# Designing a nanobody against a phage protein

The target is a phage protein from bacteria.

Target sequence: MNTYVITFQALNTKKEKITCSAFVHSETLFLAVHSFEDKNRGRGYVITSVSELLSEELTAKNSLKKNINFWFNECGLSKSEVINEVINWKNFAYTLKELEEAKNEAIRELRS

Starting nanobody, numbered sequentially along the chain: QVQLVESGGGLVQAGGSLRLSCAASGLTVLLAMMAWFRRAPGKEREFVAAIEPLTGKTYYADSVKGRFTISRDHAKNTVSLQMNSLRPEDTAVYYCAASTMWRLTEPPEPDDMDYWGQGTRVTVSA

Predicted starting complex, target first:
Amino acid sequence: MNTYVITFQALNTKKEKITCSAFVHSETLFLAVHSFEDKNRGRGYVITSVSELLSEELTAKNSLKKNINFWFNECGLSKSEVINEVINWKNFAYTLKELEEAKNEAIRELRS
Amino acid sequence: QVQLVESGGGLVQAGGSLRLSCAASGLTVLLAMMAWFRRAPGKEREFVAAIEPLTGKTYYADSVKGRFTISRDHAKNTVSLQMNSLRPEDTAVYYCAASTMWRLTEPPEPDDMDYWGQGTRVTVSA
């Protein structure tokens, strides 16, 4: 049993295209896609990507890396602005130790 | 079988604080869009706050920004809503909700949610 992330396009209430994601648990990528399409038949969703979520991606370190990438690439923040966001990042899903370790590693990498 | 159980509701005076908790079973809160909605007497459910899977990006209704904080605890598999500076208009039944599908740049709508808790009542007196 694996976890897949399916990214797809849908319409919001203003009829604008938006990007959505879904977790689908399945034995294979093919079965995950089939299950997603079967459940959502007729809703007009258009799949744009499918990937397997690896267990290592559930850590504070990897969650922070995804935010850093988002801040650079989607928000257009500068390196100094991203460092500030990392310092102030709060995520209560992780222990204080996990957060501090992830932040320290990220700041060290950003300043090198 | 997914279950969401809210707790922490009660009676509080205006200006006071409450912390709501939602315990999840059958679902990992880190891997779900977790949200709080509320229903005031005679009104439809409205969005309050949400936290995105993995990244922990948060969303708030304008009416609660700066006063309410959503958080999650992976070890306890819970989601919480810290409510500060409460006002009489915050009086409602508060619902925890979860979905394995989420919007990337918008807060969730009630129809997005796969699972709902039973609700916990919050009453804010003048």

All structures and outcomes here come from computation, and none has been checked by experiment.

## CDR2 and CDR3 around target F23

The first step is L54I, in the binder's CDR2, where leucine rests against target F23. Is this variant predicted to bind more strongly than the starting design?

No, the two are predicted to be about equivalent, and the starting design remains the incumbent, the best so far. I54 keeps target F23 and also reaches target L53 and L58. The extra hydrophobic contacts bring no evident gain, so touching more of the target need not mean fitting it better.

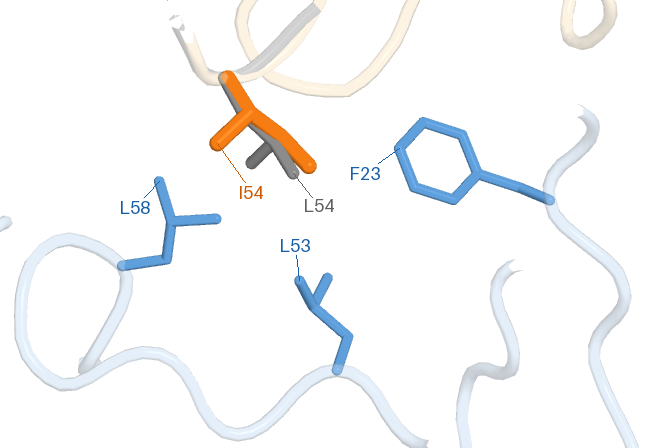
Binder L54I beside target F23, L53 and L58, with the old side chain gray, the new one orange and the target's residues blue. The close-ups each come from a single predicted structure, whose polar contacts are dashed; the text counts only contacts that most of the models share.

In CDR3, binder T100 makes a backbone-to-backbone hydrogen bond with target F23. What is the verdict on T100Q?

It is predicted to be beneficial, and the variant becomes the incumbent. Q100 keeps the hydrogen bond and adds no steady contact, while the binder shifts on the target. The contacts do not explain the gain. Possibly a slender, flexible side chain lets this stretch of backbone settle better than threonine, which branches close to the main chain.

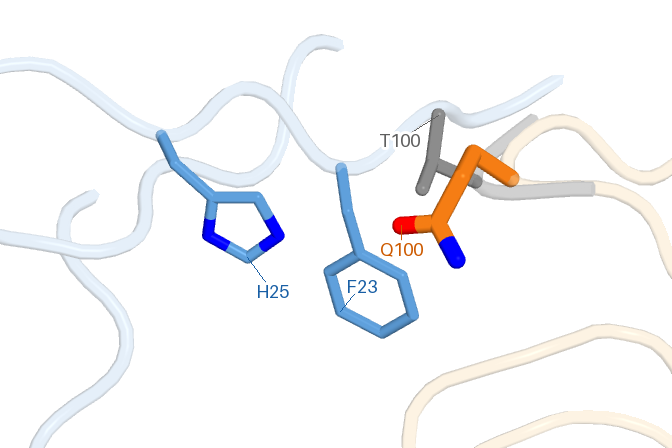
Binder T100Q with target F23 and H25.

Binder P53, in CDR2, lies against target F23. True or false: relative to the incumbent, P53W would favor binding.

False; it is predicted to disfavor binding strongly and is dropped. The variant cannot be placed reliably on the target, so there are no new contacts to read. Proline is compact and restrains the backbone, and tryptophan may both loosen the loop and crowd the target's ring.

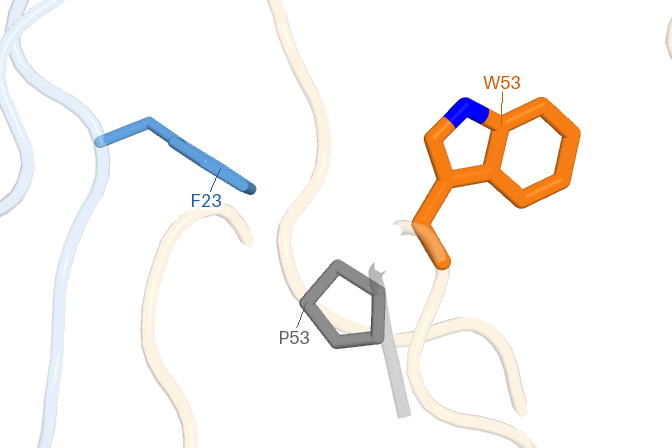
Binder P53W with target F23.

## CDR3 beside target S21 and A22

The binder's M101 nestles against target F8 and A22. Is binding diminished in the M101L variant?

Yes, predicted binding is greatly diminished, and methionine stays. No dependable bound arrangement emerges. Since both residues are hydrophobic and similar in size, shape is the likely issue: unbranched methionine may bend into a space that forked leucine cannot enter.

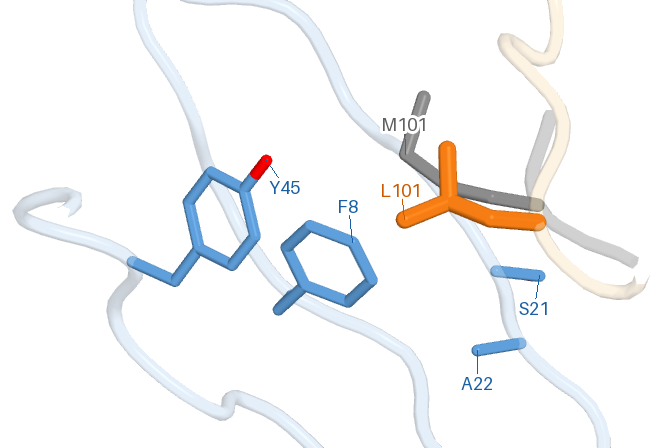
Binder M101L among target F8, S21, A22 and Y45.

Next door, binder W102 forms a backbone hydrogen bond with target S21 and lies across target S21, A22 and F23. Does W102F enhance binding?

No, it sharply reduces predicted binding, so the incumbent stands. The modelled complex is too uncertain to interpret. Phenylalanine is still aromatic, but its smaller ring probably covers too little of this target strand.

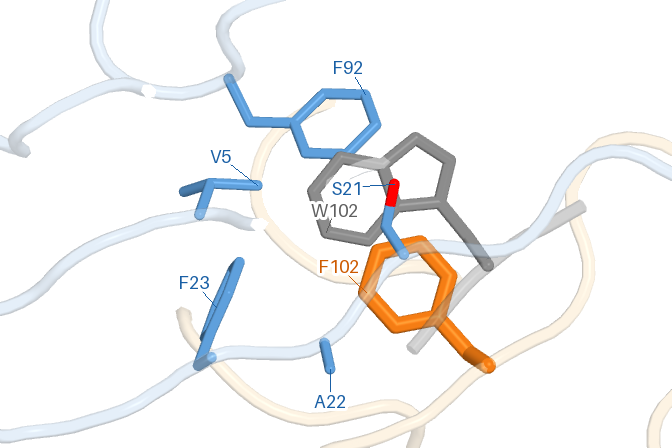
Binder W102F with target V5, S21, A22, F23 and F92.

## In and around the F23 patch

The substitution E52I replaces a CDR2 glutamate that has no steady contact with the target. Is this variant a stronger binder than the incumbent?

Yes, it is predicted to be stronger, making T100Q+E52I the incumbent. I52 has no steady contact either, though the binder's position changes. The effect is presumably indirect: replacing a charge with a hydrophobic side chain may support the neighboring loop residues, or avoid the cost of partly burying a carboxylate.

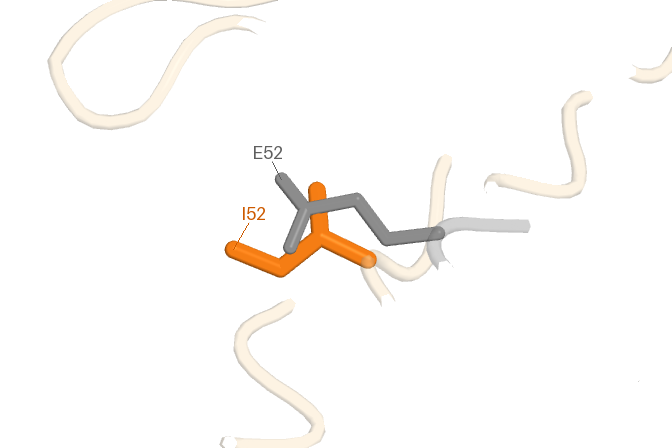
Binder E52I, with no target residue near enough to be drawn.

With I52 in place, binder W102 still bonds to the backbone of target S21 and covers target S21, A22 and F23. What is the verdict on W102F in this setting?

It is detrimental in the prediction, and tryptophan is kept. This time the complex can be interpreted. The binder shifts, and F102 retains the hydrogen bond and the contacts with target S21 and F23 but loses A22. That supports the inference that tryptophan's broader ring is needed to span the strand.

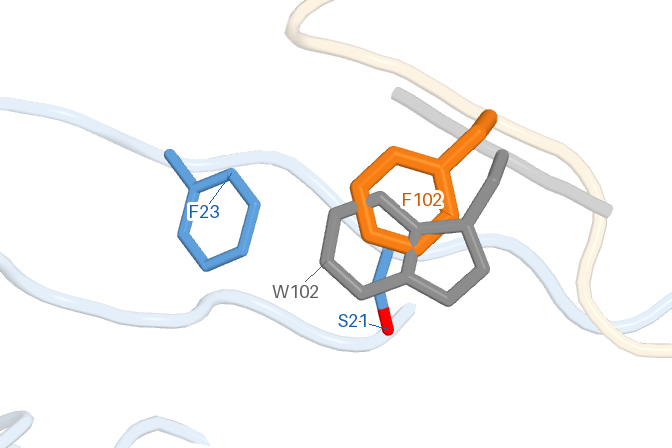
Binder W102F beside target S21 and F23.

Binder L54 now touches target F23 and L53. True or false: L54W would favor binding relative to the incumbent.

False; it is expected to disfavor binding and is not adopted. W54 keeps those contacts and adds target L58. As the binder moves, its M101 gains target C20, but its L31 loses target F23. The bulky ring seems to find room at the expense of the packing around it.

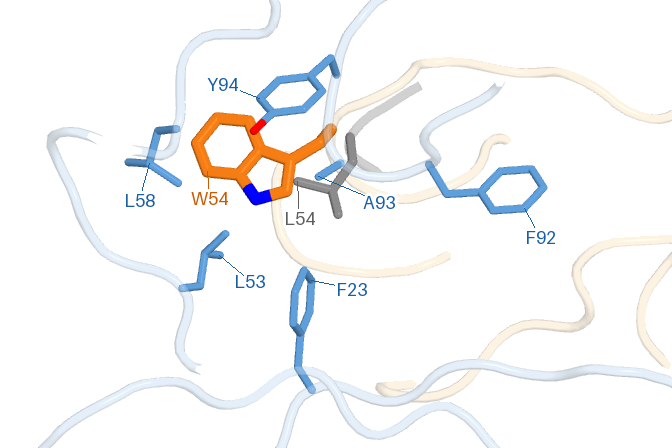
Binder L54W with target F23, L53, L58, F92, A93 and Y94.

## The strand around target T19, and the CDR2 contact

In CDR3, binder L104 makes a backbone hydrogen bond with target T19 and leans on target T19 and C20. Is binding diminished by L104F?

Yes, computed binding is diminished, and leucine remains. F104 preserves these interactions and adds target S21, while binder E106 gains packing against target N12 in a shifted complex. These contacts do not account for the loss. Perhaps the rigid ring moves the paired backbones into a less favorable alignment.

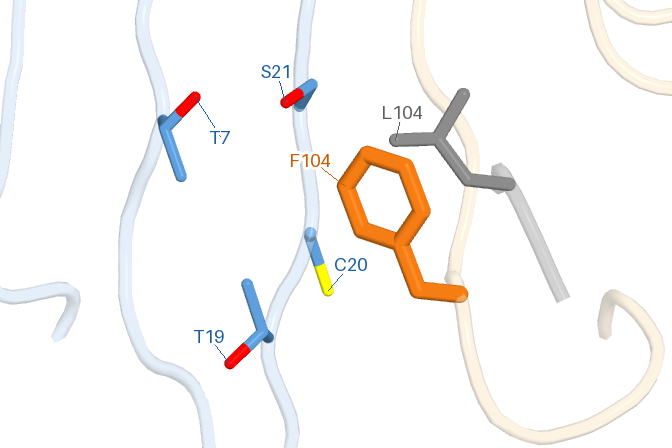
Binder L104F with target T7, T19, C20 and S21.

The binder's R103 lies along target I18 and C20. Does the R103Q variant enhance binding?

No, it greatly reduces predicted binding and is set aside. It yields no trustworthy placement on the target. Arginine shows no salt bridge here, so its value may lie in a long side chain that supplies nonpolar packing while its charged tip stays in water. Glutamine is shorter and uncharged.

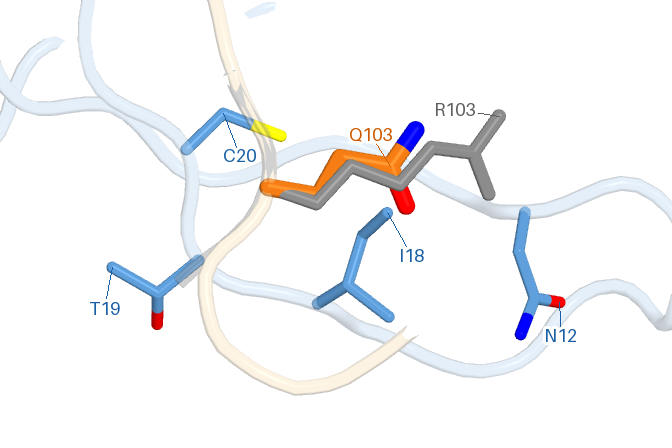
Binder R103Q with target N12, I18, T19 and C20.

Back in CDR2, L54Y replaces the leucine that touches target F23 and L53. Is this variant a stronger binder than the incumbent?

No, it is predicted to be much weaker, and the incumbent holds. Y54 contacts target F23, L53 and L58, and the binder moves, its M101 gaining target C20 and its L31 losing target F23. Tryptophan produced the same exchange, which suggests that an aromatic ring here disturbs the way CDR1 and CDR2 share the patch.

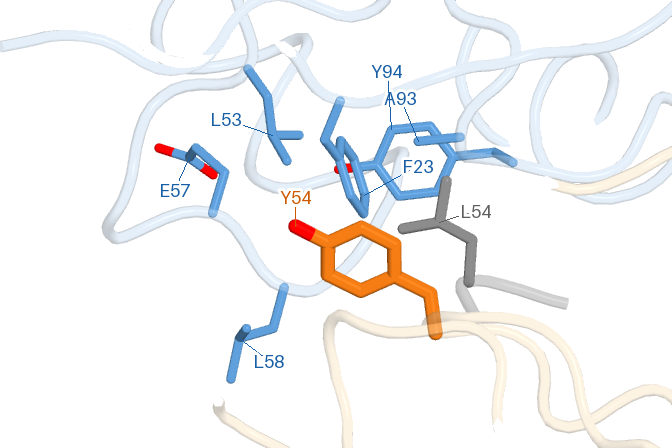
Binder L54Y with target F23, L53, E57, L58, A93 and Y94.

The substitution R103I puts a hydrophobic residue where the binder's arginine meets target I18 and C20. What is the verdict?

It is predicted to be highly detrimental, so arginine stays. As with glutamine, no reliable complex is found. Hydrophobicity alone is evidently not enough. Both replacements give up arginine's reach and its charge, and these steps cannot tell which matters more.

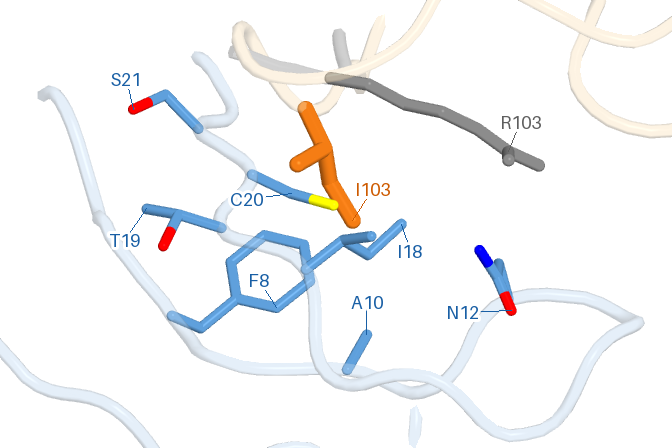
Binder R103I with target F8, A10, N12, I18, T19, C20 and S21.

Binder T105, in CDR3, only grazes target I18 and T19. True or false: relative to the incumbent, T105D would favor binding.

True; predicted binding improves, and the incumbent becomes T100Q+E52I+T105D. The binder shifts, and D105 makes no steady target contact, so no direct interaction explains the gain. Aspartate is well suited to water-exposed turns and may help the loop adopt its bound shape.

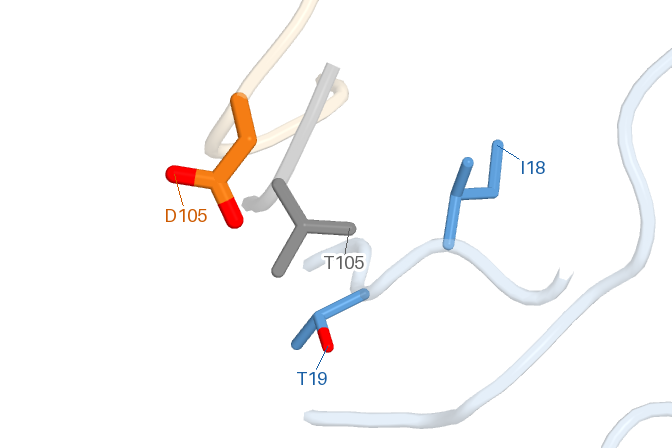
Binder T105D near target I18 and T19.

## Where the loops meet at target F23

In CDR1, binder L31 rests on target F23. Is binding diminished in the L31V variant?

Yes, modelled binding is severely diminished, and leucine is retained. V31 still touches target F23 and adds target L58 as the binder repositions. The contacts alone do not explain so large a loss, but the shorter valine may reach the ring only by compromising the fit elsewhere.

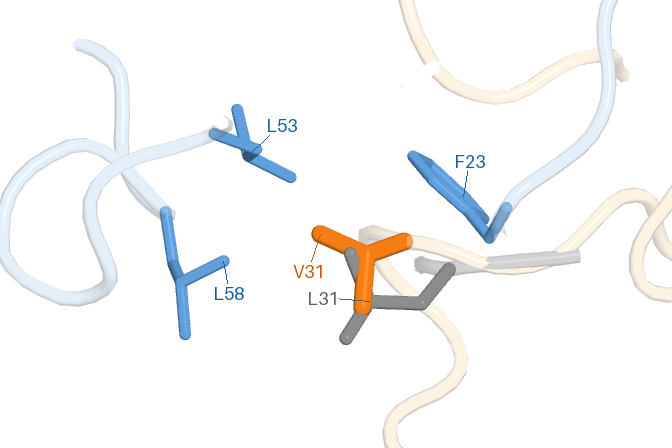
Binder L31V with target F23, L53 and L58.

In the present incumbent, binder L54 fits against target V5, F23 and L53. Does L54W enhance binding in this background?

No, it reduces predicted binding by a wide margin and is discarded. W54 loses all of those contacts and touches only target L58. Meanwhile binder M101 gains target C20 and binder L104 loses it. The ring appears too large for the spot that leucine occupies.

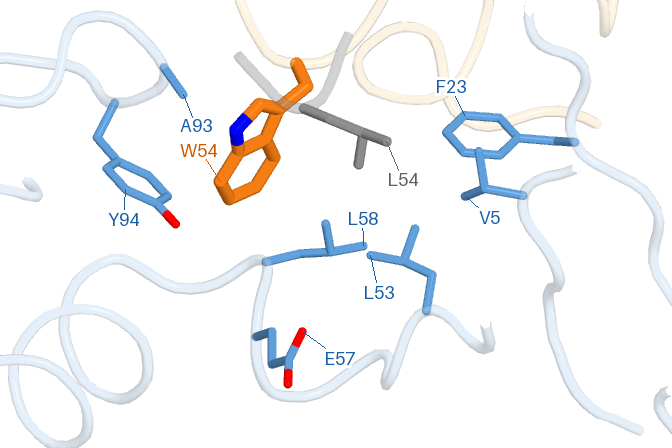
Binder L54W with target V5, F23, L53, E57, L58, A93 and Y94.

The substitution L54I exchanges that same leucine, against target V5, F23 and L53, for its isomer. Is the variant a stronger binder than the incumbent?

No, it is predicted to be weaker, so L54 stays. I54 holds target F23 and L53 but misses V5. This substitution was neutral in the starting design, where leucine did not touch target V5. A plausible reading is that the position of the branch matters once leucine has that contact to lose.

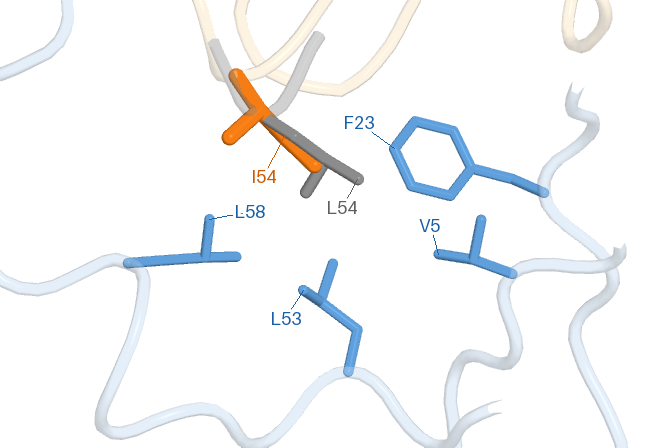
Binder L54I with target V5, F23, L53 and L58.

Binder Q100 meets target F23 through a backbone hydrogen bond. What is the verdict on Q100Y?

It is predicted to be strongly detrimental, and glutamine is kept. Y100 preserves the bond and adds packing against target F23, so the contacts offer no explanation. With both threonine and tyrosine faring worse than glutamine, the position may favor flexibility over branching or bulk.

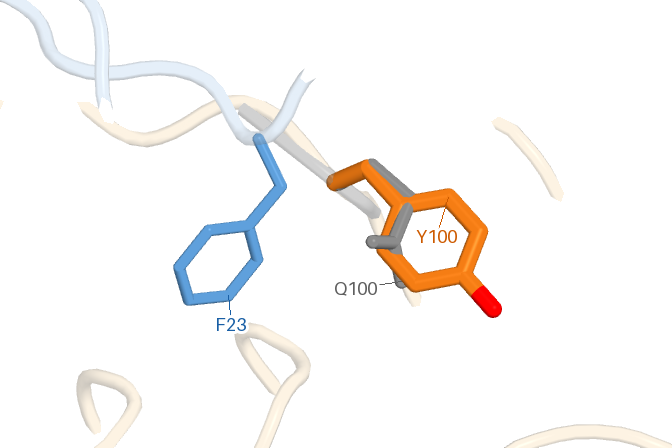
Binder Q100Y beside target F23.

## What the target wants from a binder

The best design overall is E52I+T100Q+T105D. It is predicted to bind far better than the starting nanobody, and its interface is modelled with confidence.

Final sequence: QVQLVESGGGLVQAGGSLRLSCAASGLTVLLAMMAWFRRAPGKEREFVAAIIPLTGKTYYADSVKGRFTISRDHAKNTVSLQMNSLRPEDTAVYYCAASQMWRLDEPPEPDDMDYWGQGTRVTVSA

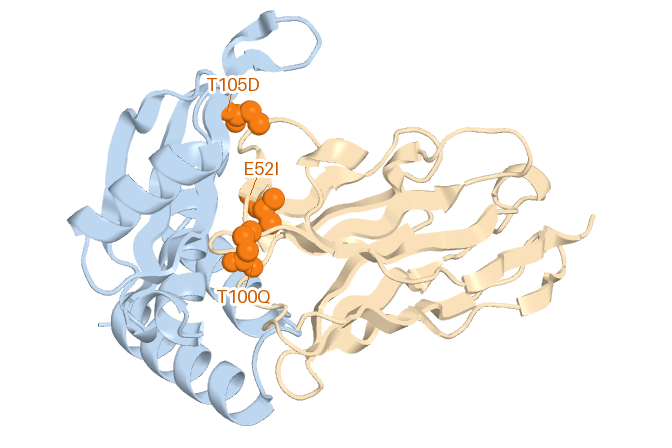
The whole final complex, with the target pale blue, the binder pale orange and the side chains of E52I+T100Q+T105D as orange spheres.

The predictions favor a CDR3 that runs along a target strand, with binder Q100, W102 and L104 making backbone hydrogen bonds to target F23, S21 and T19, respectively. Along this stretch they prefer flexible glutamine at 100, unbranched methionine at 101 against target F8 and A22, broad tryptophan at 102, long and charged arginine at 103 against target I18, and leucine at 104.

They also favor compact hydrophobic residues around target F23: binder L31, P53 and L54, with L54 extending to target V5 and L53. Binder L30 and framework H74 touch target A93, and binder E106 hydrogen-bonds to target N12 while lying near the like-charged target E16. These last positions were not varied, so their preferences are unknown.

The predicted gains come from binder I52, Q100 and D105, none of which adds a steady contact of its own, suggesting that the room for improvement lies in residues that support the contacting ones. The predictions argue against new aromatic rings at binder positions 53, 54, 100 and 104, smaller side chains at 31, 102 and 103, and altered branching at 54 and 101. They favor preserving the shapes that already fit over reaching for additional contacts.